The target is a DUF2267 domain-containing protein from Alphaproteobacteria, and the binder is a nanobody.

Target sequence: MTVPMDYLYASRDFRRFLGSVKERAMLATNNQSYAVTRAVLHVFRSHLALRDVLVFAEILPPLLRVTFLEGLGAEHKPIAFPDRQTLLEEVKAVREPHNIAPDSAIDDVAEILRAEIGEATLRRVLGRMPQDAQAYWLAS

Starting nanobody: QLQLVESGGGLVQAGGSMRLSCAASGSLPFPIWGWHRQAPGKQRELVAAIIATVTIYDDSVKGRFTISRDNTKNTVYLQMNSLKVEDTAVYYCARHDIVDTGETYWGQGTQVTVSS

Structure prediction before any mutation:
């Protein structure tokens, strides 16, 4: 699958997203915001069947989609969703440079993602997935 | 400042092959690299780009050129096969800091000359 050249020109939207996460999560740098965002996305992915991973990827803005799908291999083996505290611990355990995810990390990234994609779009796509997938991104 | 150091250019006969390399002085979190070229009297044009695992090629080089990267060496490569006289240009590598600054860093360029 070829990603069009216009992904290079989408950098302003991506940096704006990262800047919003940085502000909300009280992070010091965009590199930290990227690492936290990537961790939140990858933890979510690790609990989805491959079909649902691909469906969720389709509604993401282009560079978030690339981030979400990075490192996905043919041996993807999802683990059932654990409770929220365990999910947060998984986010904090992602071994990436600059990953200093706060306790609020999942909520912070979810808030900015809802603003970016639209809550209605998220609800429609997540509505075909297990309830725990919905709870990851949607406010109760 | 990120510095890019290109190598591998020079003179080659039409139909020949050449490999360009470009090493960055440091790491950036999102792997976006490009190769551009500028022929005499023409504007600089994109030749190939790699965004994580996705590759993009200008139509004029598809099937002949291959872009690749090695994250452990902070290096991007351009393998050029079946070279044509019209491939003669100065080739520039580019590295985009999409996460932090939004800046594109450029190498100084390396001459590729394809003789008939």
């Amino acid at each position: 699958m070829t990603v069009p050249m216009d992904y290079l020109y989408a950098s302003r939207d991506f940096r704006r997203f990262l800047g919003s996460v940085k502000e909300r999560a009280m992070l010091a740098t965009n590199n930290q915001s990227y690492a936290v965002t990537r961790a939140v996305l990858h933890v979510f992915r690790s609990h989805l069947a491959l079909r649902d991973v691909l469906v969720f990827a389709e509604i993401l803005p282009p560079l978030l989609r690339v981030t979400f799908l990075e490192g996905l291999g043919a041996e993807h083996k999802p683990i059932a969703f654990p409770d929220r505290q365990t999910l947060l611990e998984e986010v904090k355990a992602v071994r990436e440079p600059h990953n200093i995810a706060p306790d609020s990390a999942i909520d912070d990234v979810a808030e900015i993602l809802r603003a970016e994609i639209g809550e209605a779009t998220l609800r429609r796509v997540l509505g075909r997935m297990p309830q725990d997938a919905q709870a990851y991104w949607l406010a109760s | 400042q990120l510095q890019l150091v290109e190598s591998g250019g020079g003179l080659v006969q039409a139909g020949g092959s050449m490999r360009l390399s470009c090493a960055a002085s440091g790491s950036l979190p999102f792997p976006i690299w490009g190769w551009h070229r500028q022929a005499p009297g023409k504007q600089r044009e994109l030749v190939a780009a790699i965004i994580a695992t996705v590759t993009i090629y200008d139509d004029s080089v598809k099937g002949r050129f291959t872009i690749s990267r090695d994250n452990t060496k902070n290096t991007v490569y351009l393998q050029m096969n079946s070279l044509k006289v019209e491939d003669t240009a100065v080739y520039y590598c580019a590295r985009h800091d999409i996460v932090d600054t939004g800046e594109t860093y450029w190498g100084q360029g390396t001459q590729v000359t394809v003789s008939s």

The site is mostly helical, with hydrophobic Y7, F14, L18, Y34, L63 and V66 alongside polar S11, R15, N30 and N31. Numbering runs sequentially along each chain rather than by an antibody scheme. All structures and binding outcomes here are computed, and none is measured.

## Candidate 1

In the nanobody, we change V to Y at position 54 in CDR2 and T to D at position 101 in CDR3. V54 has no stable contact, and T101 grazes target R15. As a result of these mutations, predicted affinity decreases, so the start remains the running best. No reliable binding mode emerges, leaving no contacts to explain why.

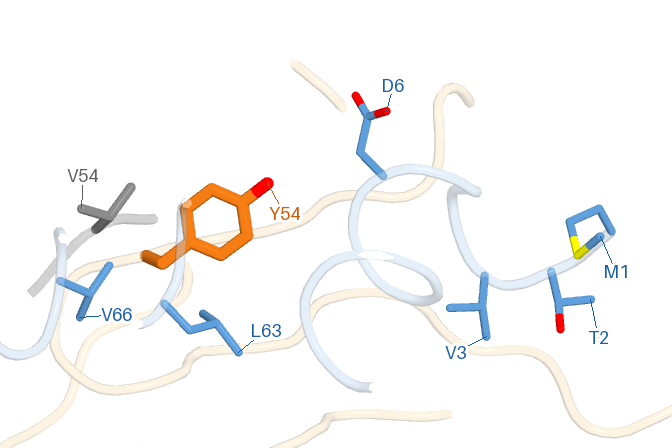
V to Y at position 54, with the old side chain gray, the new orange, and target residues including D6, L63 and V66 blue. These views use one predicted model apiece and draw its polar contacts as dashes; a bond that most other predictions lack is treated as absent in the text.

## Candidate 2

CDR3 takes H to N at position 96 and I to V at position 98. H96 brushes target S11, while I98 packs against S11, F14 and L63. The predicted effect on binding is favorable, making this the running best. N96 has no steady partner; V98 keeps target F14 and adds a backbone hydrogen bond to R15. The smaller valine may seat the loop better, though the mutations are not separated here.

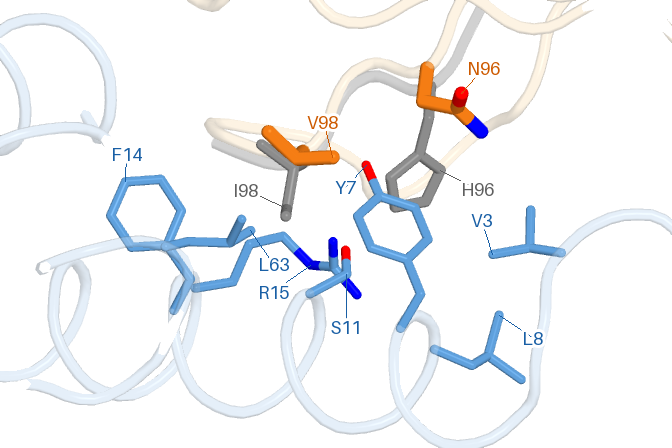
H to N at position 96 and I to V at position 98, with target S11, F14 and R15.

## Candidate 3

F to L at position 30 in CDR1 accompanies T to D at position 101. F30 lies against target F14, Y34, L63 and V66, and T101 skims R15. The modelled interaction suffers, and neither mutation is kept. L30 retains only target F14 and Y34, and D101 forms no salt bridge with R15. New hydrogen bonds elsewhere, to target Y7 and N30, apparently do not compensate.

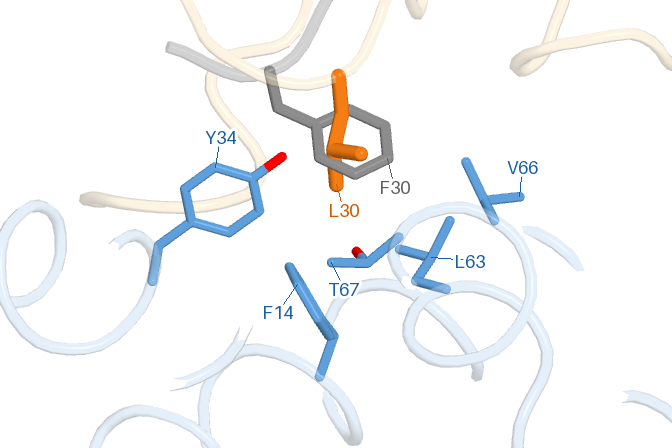
F to L at position 30, with target F14, Y34, L63 and V66.

## Candidate 4

F to L at position 30 now comes with P to A at position 31. F30 covers the same hydrophobic patch, and P31 just reaches target E70. Predicted affinity increases, and both mutations enter the running best.

L30 again holds target F14 and Y34, while A31 makes no stable contact. Nanobody I51 gains target L63, I56 gains Y7, and N96 hydrogen-bonds to S11, although V98 loses its bond to R15. Removing the rigid proline may let the loops resettle around the leucine.

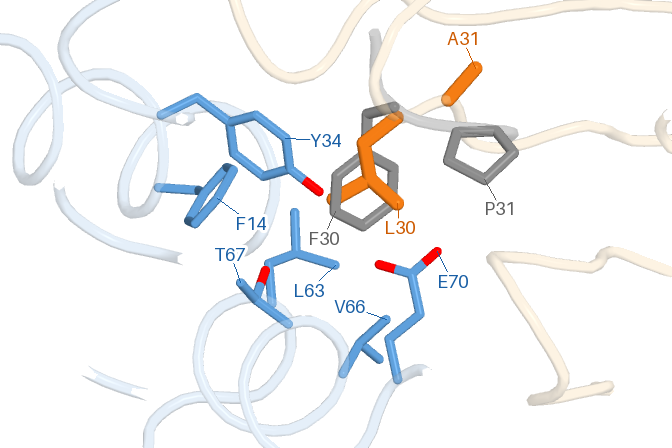
F to L at position 30 and P to A at position 31, with target F14, Y34 and E70.

## Candidate 5

Next are V to R at position 54 and G to D at position 102, where the old residues lightly touch target V66 and R15, respectively. The computed effect on binding is detrimental, and the running best stands. R54 forms a salt bridge with target D6, and D102 with R15, but the contacts just gained by nanobody I51, I56 and N96 disappear. The charge pairs may pull the binder out of a better fit.

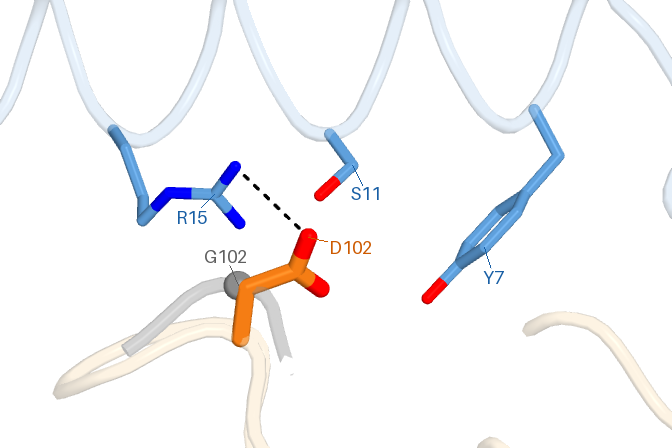
G to D at position 102, with target Y7, S11 and R15.

## Candidate 6

The sole mutation is V to I at position 98, where valine rests on target S11, F14 and L63. The predicted interaction suffers greatly, so valine stays. I98 gains a backbone bond to target R15 but loses F14, while nanobody I32 loses Y7 and N96 its bond to S11. Isoleucine reaches F14 in the starting design, but here its extra carbon seems to displace the loop.

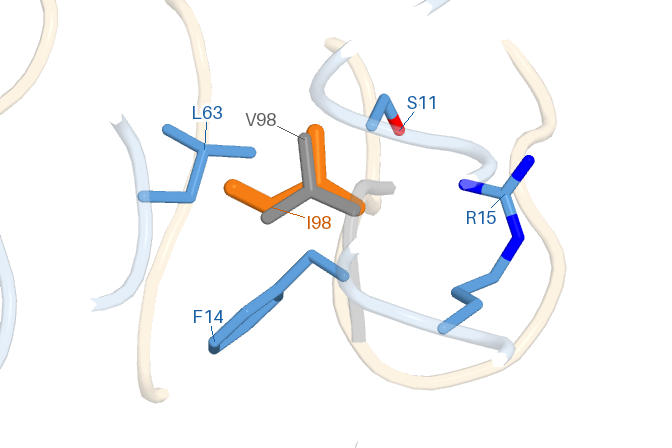
V to I at position 98, with target S11, F14, R15 and L63.

## Candidate 7

We pair V to Q at position 98 with D to T at position 100. V98 sits on target S11, F14 and L63; D100 skirts R15, N30 and N31. Predicted affinity falls sharply, and both are dropped. There is no dependable pose to inspect, though a polar amide would plausibly be costly against F14 and L63.

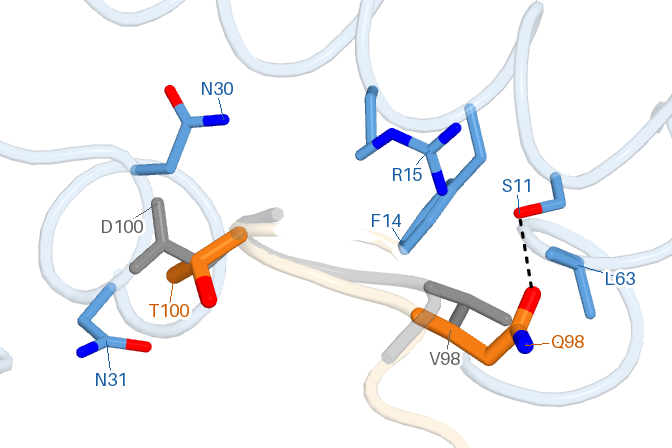
V to Q at position 98 and D to T at position 100, with target F14, N30 and L63.

## Candidate 8

I to N at position 56 joins V to I at position 98. I56 packs against target Y7, and V98 against S11, F14 and L63. The predicted effect is strongly detrimental, leaving the running best unchanged. N56 merely brushes target P4, and I98 again loses F14. Since isoleucine alone does comparable damage, the cost of N56 is unclear.

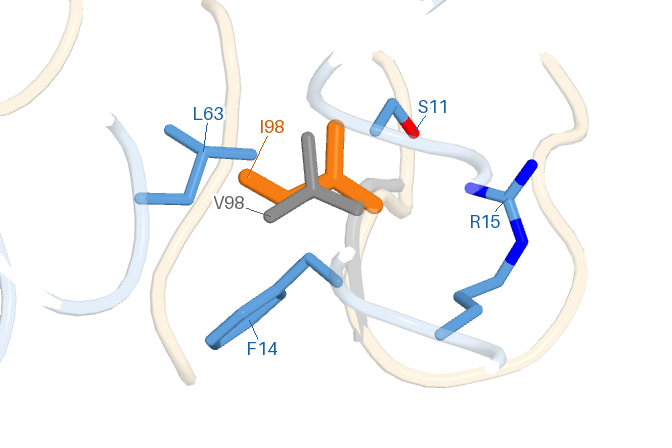
V to I at position 98, beside target F14, R15 and L63.

## Candidate 9

Here we have I to F at position 32 in CDR1 and D to Y at position 100. I32 leans on target Y7, while D100 grazes R15, N30 and N31. The modelled interaction suffers badly, and neither is retained. Either ring might crowd the interface, but the placement is too uncertain to tell.

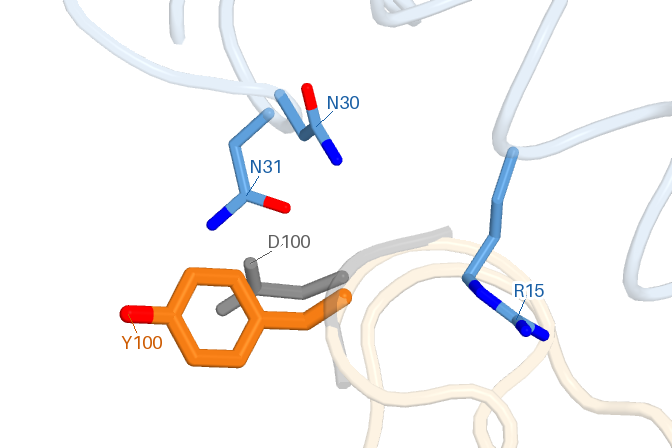
D to Y at position 100, with target R15, N30 and N31.

## Candidate 10

The mutations are N to R at position 96 and D to E at position 100. N96 hydrogen-bonds to target S11, and D100 skims R15, N30 and N31. Expected affinity decreases, so the running best stays. E100 hydrogen-bonds to the backbone of target N30 and N31, but R96 loses the S11 bond and nanobody I51 slips from L63. Arginine may be too long to engage the serine.

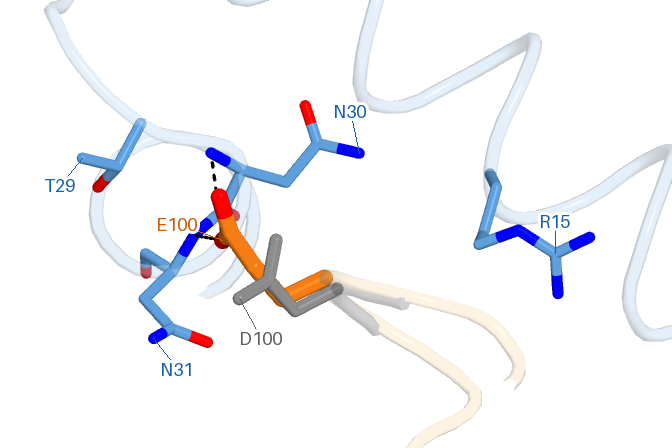
D to E at position 100, with target N30 and N31.

## Candidate 11

I to S at position 32 comes with D to E at position 97. I32 contacts target Y7, and D97 lightly touches S11 and R15. The computed effect is severely detrimental, and both are discarded. Serine would offer the tyrosine little hydrophobic surface, but without a credible pose that is conjecture.

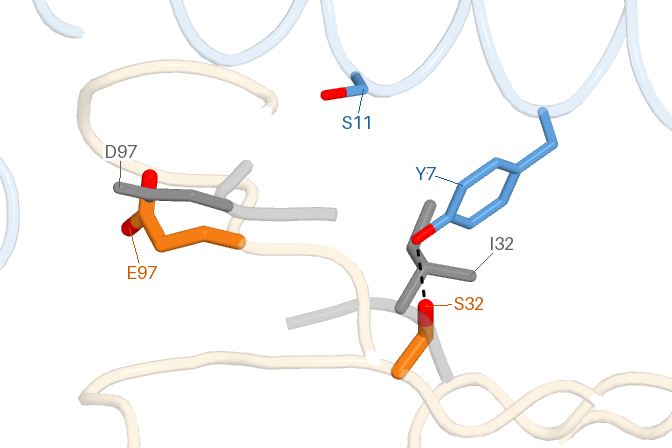
I to S at position 32 and D to E at position 97, with target Y7 and S11.

## Candidate 12

We change I to Y at position 56 and V to L at position 99. I56 meets target Y7; V99 nestles among L18, N30, N31 and Y34, with a backbone hydrogen bond to N30. The predicted interaction suffers heavily, and neither carries forward. Y56 shifts to target V3, L99 keeps only Y34, and nanobody P29 loses that tyrosine. Leucine probably overfills the valine's niche, although Y56 may share the blame.

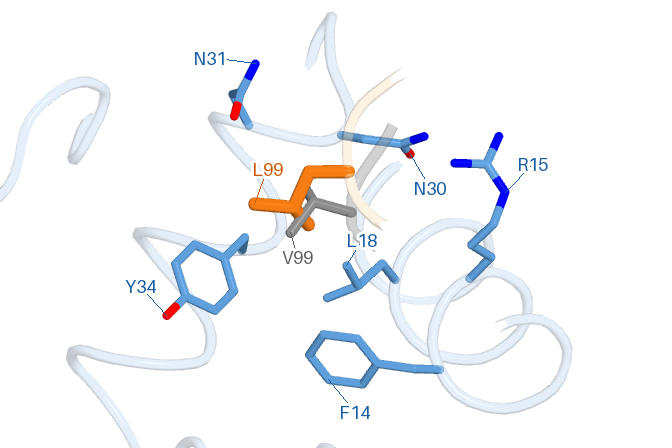
V to L at position 99, with target L18, N30, N31 and Y34.

## Candidate 13

D to Q at position 100 neutralizes a residue only marginally touching target R15, N30 and N31. Predicted affinity holds, and the running best keeps aspartate. Q100 packs against target N31 without evident benefit, suggesting that the charge here matters little.

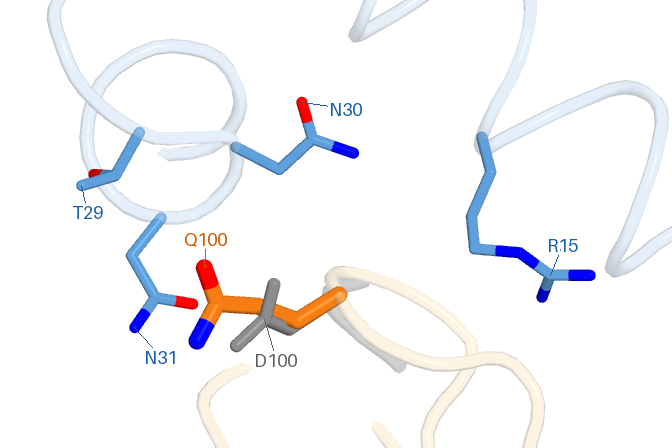
D to Q at position 100, with target R15, N30 and N31.

## Candidate 14

N to H at position 96 replaces the hydrogen-bond partner of target S11. The predicted effect on binding is favorable, and this becomes the running best. H96 keeps that bond, while nanobody I51 loses its packing with target L63, and V99 with N31. The contacts do not explain the gain, but it suggests that valine drives the improvement in candidate 2.

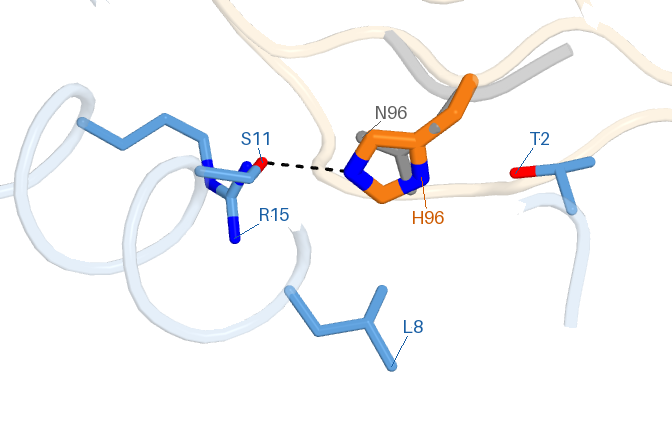
N to H at position 96, with target L8, S11 and R15.

## Candidate 15

I to V at position 51 accompanies D to N at position 100. I51 now only brushes target L63 and V66, as D100 does R15, N30 and N31. The modelled interaction is essentially unaffected, and neither is adopted. V51 packs against target L63 and V66, and N100 hydrogen-bonds to N31, so these conservative changes seem tolerated together.

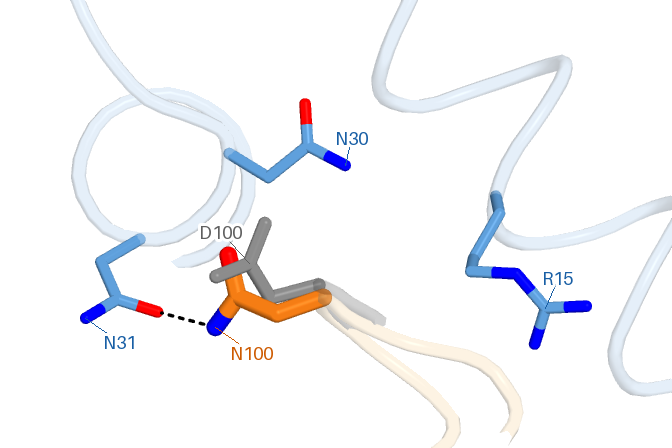
D to N at position 100, with target R15, N30 and N31.

## Candidate 16

L to S at position 30 is paired with A to L at position 94, at the base of CDR3. L30 rests on target F14 and Y34; A94 has no stable contact. Predicted affinity decreases steeply, and the running best stands. L94 reaches target V3, while S30 keeps Y34 but loses F14. Lost hydrophobic cover is a likely cause, though the bulkier L94 could contribute.

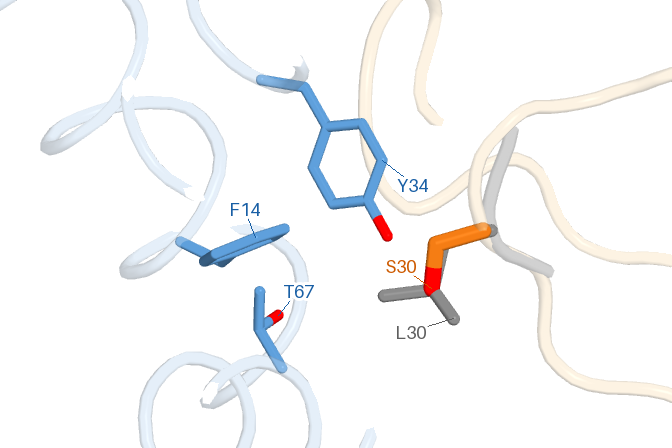
L to S at position 30, with target F14, Y34 and T67.

## What the target favors

Candidate 14 is the overall best, predicted to bind far better than the start through a confidently modelled interface. It carries F to L at position 30, P to A at position 31 and I to V at position 98.

Final nanobody: QLQLVESGGGLVQAGGSMRLSCAASGSLPLAIWGWHRQAPGKQRELVAAIIATVTIYDDSVKGRFTISRDNTKNTVYLQMNSLKVEDTAVYYCARHDVVDTGETYWGQGTQVTVSS

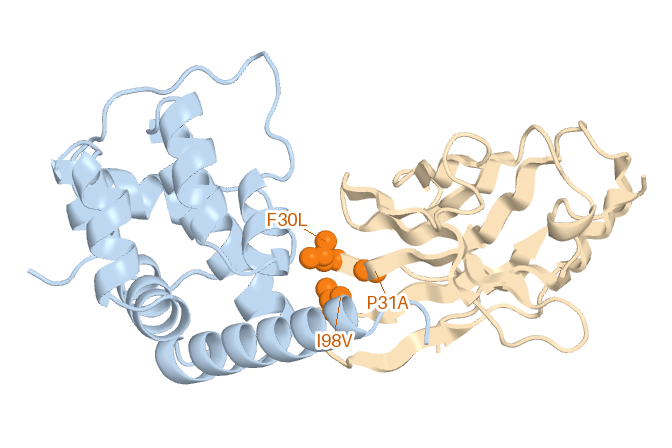
The final complex, with the target pale blue, the binder pale orange and side chains differing from the start as orange spheres.

The predictions favor compact hydrophobic residues in CDR3: V98 against target S11, F14 and L63, and V99 against L18, N30 and Y34, with its backbone bonded to N30. Histidine at 96 is the preferred partner for target S11. In CDR1, P29 and L30 cover target Y34, with L30 also on F14 and favored when paired with A31. Nanobody I32 and I56 pack against target Y7, and framework L46 against P4.

They disfavor enlarging binder position 98 and, on the weaker evidence of paired mutations, enlarging 32 or 99 or making 30, 32 or 56 polar. Position 100 tolerates amides, but added salt bridges and hydrogen bonds bring no predicted gain when existing packing and the bond to target S11 are lost.